# Sequence replacements in a nanobody against an ascorbate-specific PTS EIIA component

The target was the ascorbate-specific PTS system EIIA component from Bifidobacteriaceae.

Target sequence: MSYFQPNGMLYVDQVSDWREAVDLVTRPLLDAGTIERGYVDAIKTSIASPGGTYIDLGGGVALAHARPESGVVSTSLSVLRVGKPFLLADDEAHPINTMFCLAAKDSNAHIDLMQSLALLLTDSGKLAALNASSNVDELAAALA

Starting nanobody, numbered sequentially along the chain: EVQLVESGGGLVQAGGSLRLSCVASGIKGPRLNLAWYRQPPGNERDWVATINLVNPYYADSVKGRFTVSRDNAKNTLYLQMNSLEPEDTATYYCWDGMLDIWGQGTLVTVSS

All structures and effects of sequence changes described here were computed, not measured.

## Step 1: D100S

D100S left predicted affinity about level with that of the starting design, the initial reference. In the binder's CDR3, D100 had formed a salt bridge with target R67, whereas serine made no lasting contact. The ion pair therefore seemed to contribute little, as often happens when water competes for charged groups. The replacement was not kept.

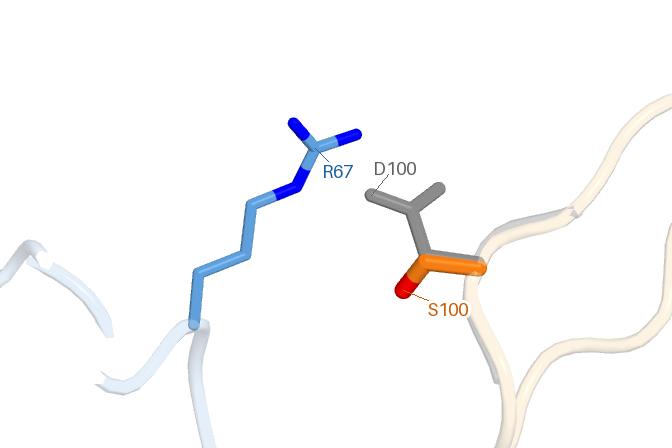
D100S near target R67, with the old binder laid onto the new pose, the old side chain in gray, the new one in orange and target residues in blue. Each close-up shows one of several predicted models, with close polar atoms joined by dashes; the description keeps to bonds found in a majority of the models.

## Step 2: N33H

With N33H, the modelled interaction got weaker. N33, in CDR1, had hydrogen-bonded to the backbone of target Y54 and D56 and rested against target L57. Histidine bonded to and leaned on Y54 alone, while binder N52 gained contact with D56. The ring may have been too bulky for a position so near the target backbone, and the reference was unchanged.

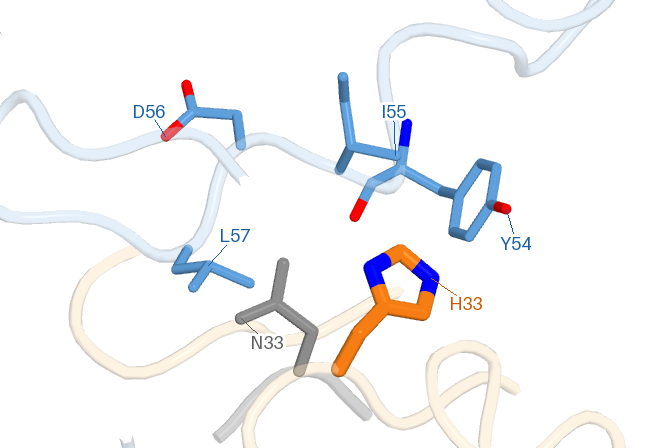
N33H beside target Y54, I55, D56 and L57.

## Step 3: L32G

L32G lowered predicted affinity and was dropped. The CDR1 leucine had lain against target L57 and A118, spanning a loop and a helix, and glycine held neither contact. Binder I27 and K28 picked up interactions with target Q115, but these apparently did not make up for the lost nonpolar surface.

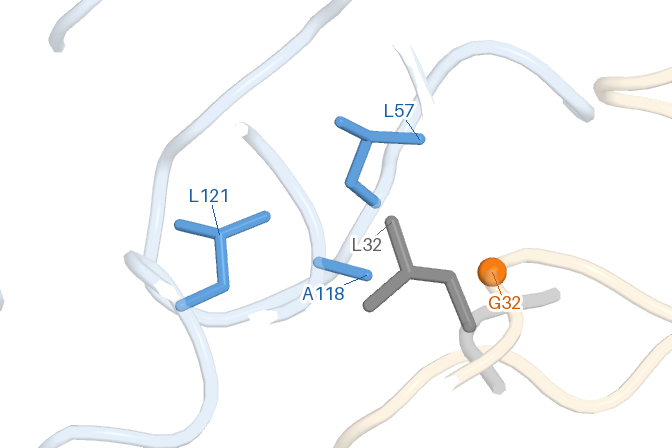
L32G with target L57, A118 and L121.

## Step 4: G97A

G97A was predicted to be harmless but brought no gain. Glycine in CDR3 had only grazed target Y54, and alanine made fuller contact with it. There seemed to be room for a methyl group but little reward for one, so G97 stayed.

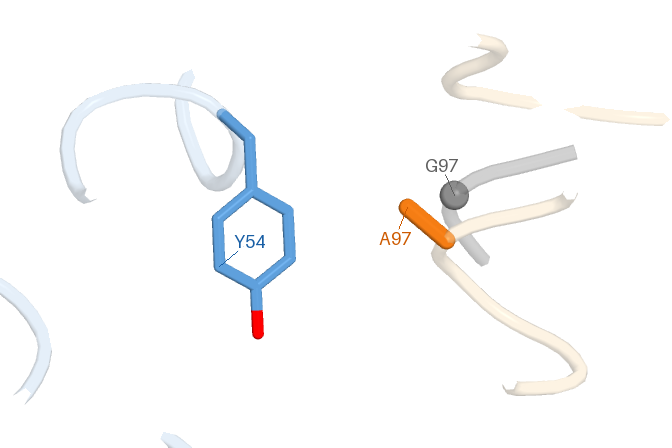
G97A next to target Y54.

## Step 5: N33I and Y57M

Together, N33I and Y57M underperformed the reference in silico by a wide margin and were discarded. Isoleucine touched target Y54 and L57 but could not form the asparagine's hydrogen bonds. In CDR2, methionine retained the tyrosine's contact with target H94 and lost that with A93. Binder M98 also came away from target Y54 and L57. A nonpolar group facing polar backbone was a plausible cost, although the two replacements could not be assessed separately.

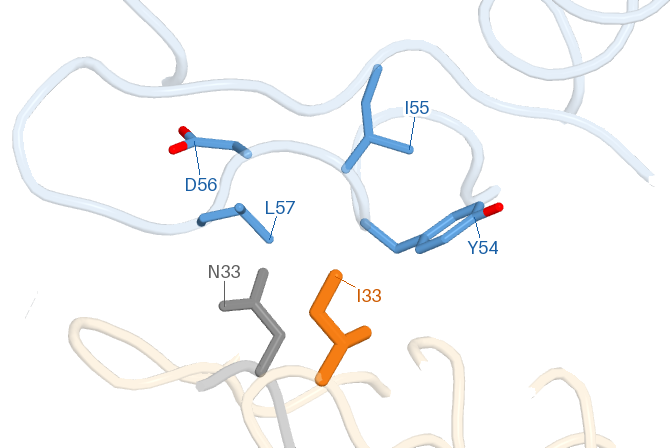
N33I among target Y54, I55, D56 and L57.

## Step 6: L32K

Predicted affinity was much lower with L32K, and leucine was retained. Lysine still reached target A118 but not L57, and binder P30 lost its own contact with A118. The likely problem was a charged group on a nonpolar patch, where it would be partly stripped of water with no partner to compensate.

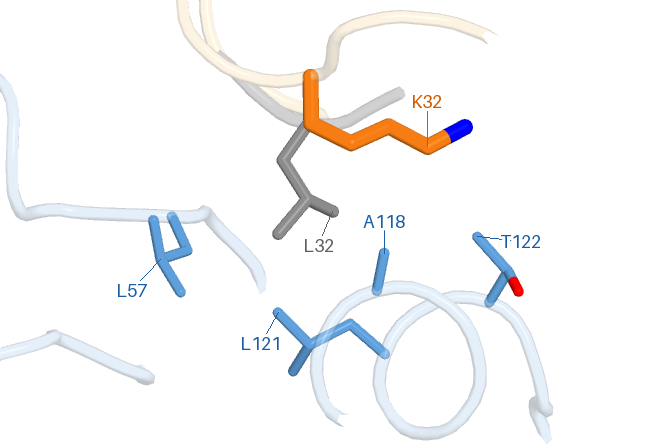
L32K with target L57, A118, L121 and T122.

## Step 7: K28T and P30I

The combination of K28T and P30I made the modelled interaction stronger and became the reference. Both lay in CDR1, where K28 had only brushed target Q115 and threonine made no persistent contact. P30 had rested on A118, L119 and T122 of the target helix; isoleucine kept A118 and formed a backbone hydrogen bond to Q115. Removing proline frees a backbone NH and relaxes the loop, which may have helped, but neither replacement was tested alone.

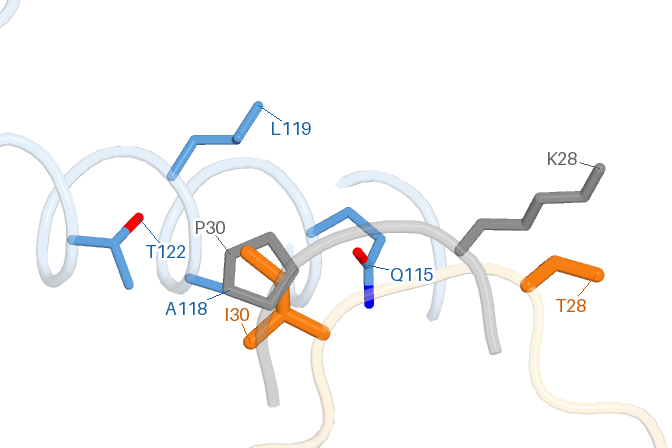
P30I and K28T with target Q115, A118, L119 and T122.

## Step 8: L53V

L53V was predicted to be harmful and was not adopted. In the reference, this CDR2 leucine made only glancing contact with target L57, L121 and T122, and the shorter valine just grazed L57. Such faint contacts did not clearly explain the loss.

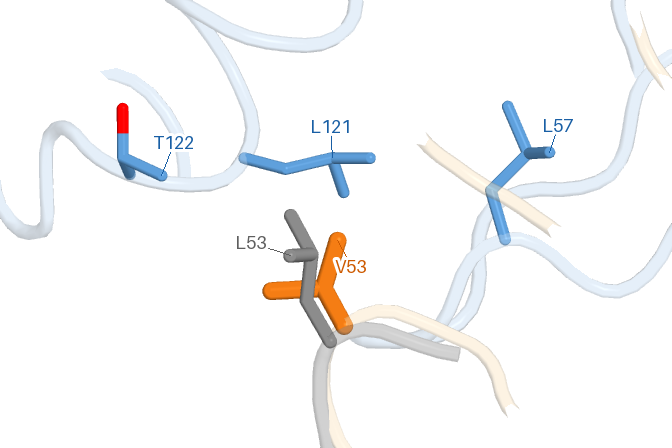
L53V near target L57, L121 and T122.

## Step 9: N52G

The modelled interaction weakened with N52G, so the reference stood. N52, in CDR2, had hydrogen-bonded to the backbone of target D56 while lying against target L57. Glycine did neither, and binder V54 lost touch with target G58. The asparagine amide thus appeared to hold this part of CDR2 against the target loop.

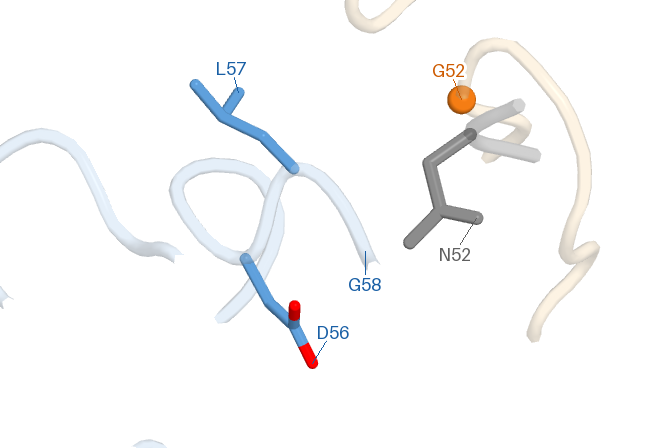
N52G beside target D56, L57 and G58.

## Step 10: N52H and Y57F

N52H with Y57F gave far lower predicted affinity and was rejected. Binder N52 had engaged target D56 and L57, and binder Y57 had covered target A93 and H94. The variant could not be placed reliably on the target, so its contacts were unknown. Either the larger ring at position 52 or the missing hydroxyl at position 57 could have contributed.

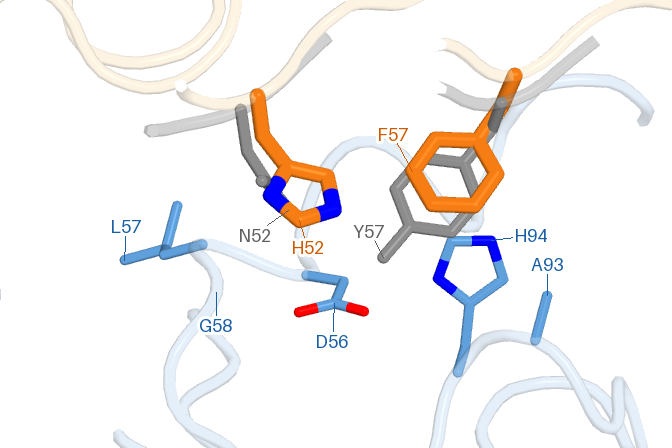
N52H and Y57F with target D56, L57, G58, A93 and H94.

## Step 11: I30V and D100E

The I30V and D100E pair underperformed in silico and was set aside. I30 had contacted target A118 and made a backbone hydrogen bond to Q115, whereas valine only skimmed both. Glutamate preserved the salt bridge to target R67 and added contact with H65. The contacts pointed to a looser CDR1 as the cost, though the pairing left that uncertain.

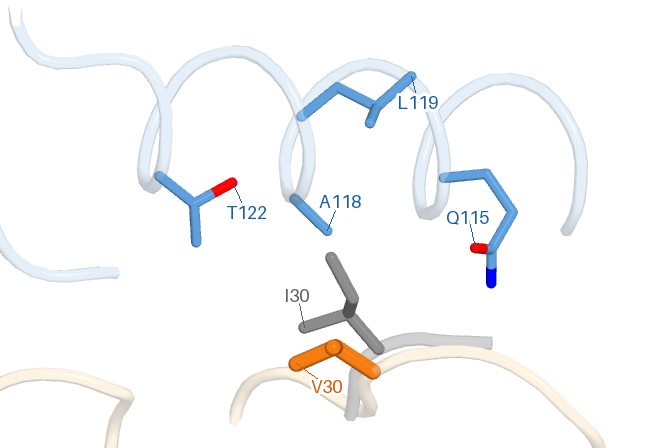
I30V along target Q115, A118, L119 and T122.

## Step 12: L32F and N33L

Combining L32F with N33L made the modelled interaction much weaker, and neither was kept. Phenylalanine maintained the contacts with target L57 and A118. Leucine at position 33 touched target Y54 and L57 but gave up the hydrogen bonds to the target backbone, and binder M98 lost contact with both residues. The resemblance to step 5 suggested a poor fit for nonpolar groups at position 33, although crowding by phenylalanine remained possible.

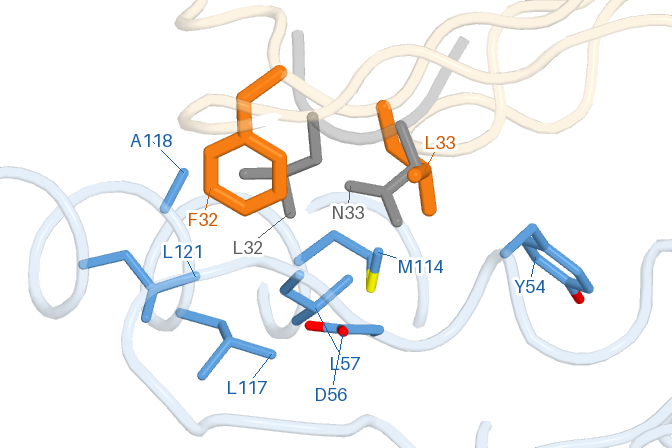
L32F and N33L with target Y54, D56, L57, M114, L117, A118 and L121.

## Step 13: D100Y

D100Y raised predicted affinity and was carried into the reference. In place of the salt bridge to target R67, tyrosine lay against H65, A66 and R67 and hydrogen-bonded to target Y54 and the backbone of H65 and A66. Binder G97 also gained a backbone hydrogen bond to Y54. A broad ring with a polar tip apparently suited this loop better than a negative charge, consistent with the dispensable ion pair in step 1.

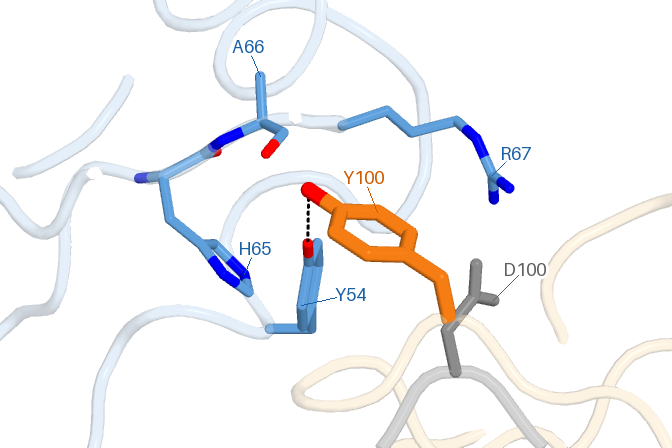
D100Y with target Y54, H65, A66 and R67.

## Step 14: N33S

N33S outperformed the reference in silico and replaced it. Serine kept the hydrogen bond to the backbone of target Y54 and sat against that residue, giving up the asparagine's contacts with D56 and L57. Binder L32 now reached target L117 and framework W47 reached target P50, while I30 lost its bond to Q115. Histidine had also bonded to Y54 alone, so the advantage of serine probably lay in its size, which may have let the surfaces settle closer.

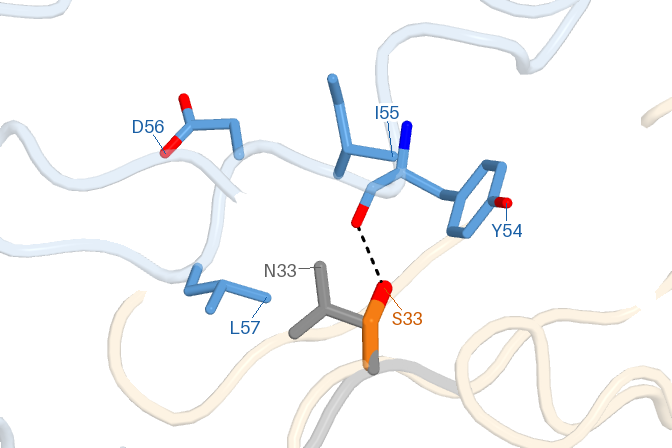
N33S beside target Y54, I55, D56 and L57.

## Step 15: L53S and L99I

L53S with L99I left the modelled interaction essentially unchanged, and the reference was retained. Serine exchanged the leucine's contact with target L121 for a hydrogen bond to the backbone of target L57. In CDR3, L99 had brushed target H110 and I111, and isoleucine brushed only H110. Binder S33 no longer leaned on target Y54. The new hydrogen bond, which valine could not offer in step 8, may have offset these losses.

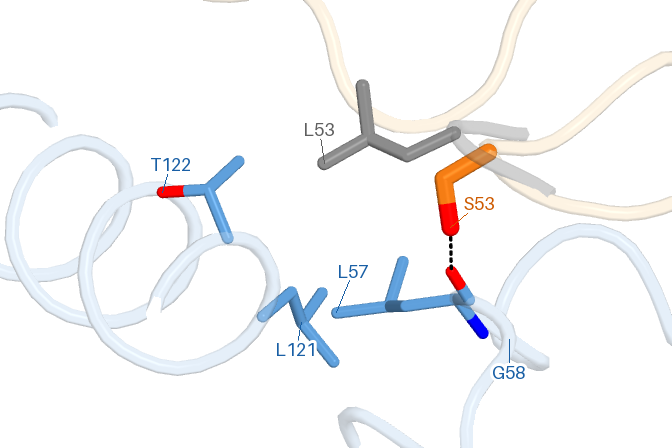
L53S near target L57, G58, L121 and T122.

## Step 16: N52V

N52V was predicted to be very harmful and was discarded. Valine still touched target L57 but could not hydrogen-bond to the D56 backbone. Binder L32, S33 and V54 also lost their close contacts with target L117, Y54 and G58, respectively. A branched nonpolar group at this polar site seemed to disturb both CDR1 and CDR2.

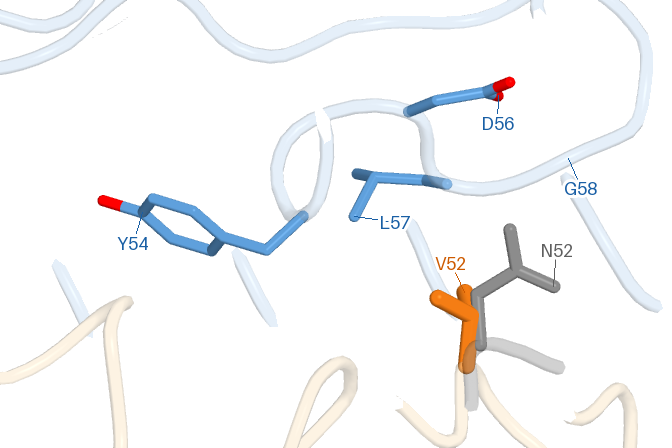
N52V with target Y54, D56, L57 and G58.

## Step 17: M98L

Predicted affinity was about the same with M98L, so methionine stayed. Leucine preserved the CDR3 contacts with target Y54 and M114 and the backbone hydrogen bond to H110, and touched H65 instead of L57. Binder Y100 gained a bond to the backbone of target R67, while G97 lost its bond to H65. The site appeared to accept either medium-sized hydrophobic side chain.

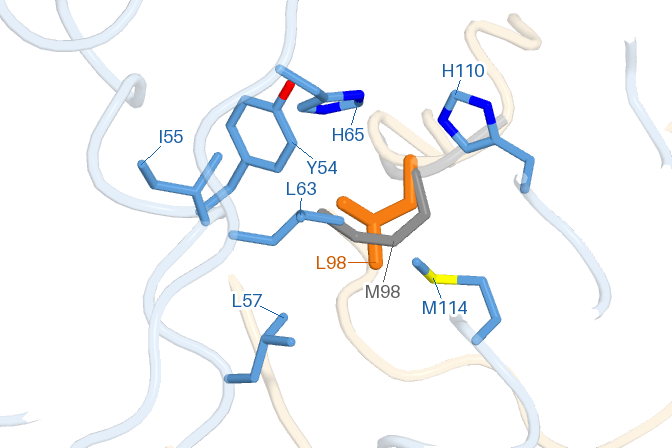
M98L among target Y54, I55, L57, L63, H65, H110 and M114.

## Step 18: N52L

N52L greatly weakened the modelled interaction and was not kept. Leucine rested against target D56 without the hydrogen bond and lost contact with L57. Binder L32, L53 and V54 separated from target L117, L121 and G58, despite new backbone bonds from I30 to target Q115 and from Y100 to target R67. Because leucine is close to asparagine in size, the missing polar amide was the likely cause.

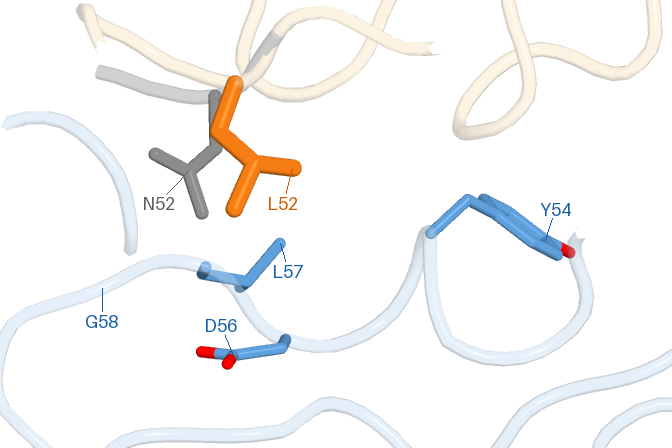
N52L with target Y54, D56, L57 and G58.

## Final design

The best design was the reference from step 14, carrying K28T, P30I, N33S and D100Y. Its predicted affinity was much higher than that of the starting nanobody, and its interface was modelled with confidence.

Final sequence: EVQLVESGGGLVQAGGSLRLSCVASGITGIRLSLAWYRQPPGNERDWVATINLVNPYYADSVKGRFTVSRDNAKNTLYLQMNSLEPEDTATYYCWDGMLYIWGQGTLVTVSS

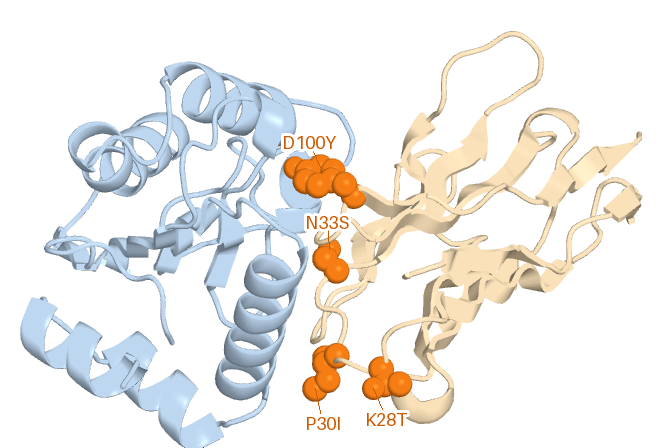
The final complex, with the target in pale blue, the binder in pale orange and side chains that differ from the start as orange spheres.

## What the predictions favored

The modelled interface centered on the target stretch from Y54 to G58, where the predictions favored compact polar side chains able to bond to the backbone. Serine was best at binder position 33, facing Y54, and asparagine at position 52, facing D56. Every variant with histidine or an aliphatic side chain at either position fared worse, as did glycine at 52.

Nonpolar contacts surrounded these bonds. Binder L32 covered target L57, M114, L117 and A118, and the predictions argued against removing its side chain or adding a charge. Methionine or leucine served at position 98, against target Y54 and M114. Binder T50 and W95 also met target Y54, and W47 met P50 and G51, but these positions were never varied.

At the edges, the predictions favored tyrosine over aspartate or serine at position 100, along target H65 to R67, and the T28 and I30 pair in CDR1. Position 53 took leucine, or serine alongside L99I, but valine was unfavorable. Binder Y57, over target A93 and H94, was changed only in pairs, leaving its own contribution unresolved. Overall, the predictions favored hydrophobic cover for the target's nonpolar patches and an aromatic side chain beside R67, while avoiding bulky or nonpolar groups against the backbone of Y54 and D56.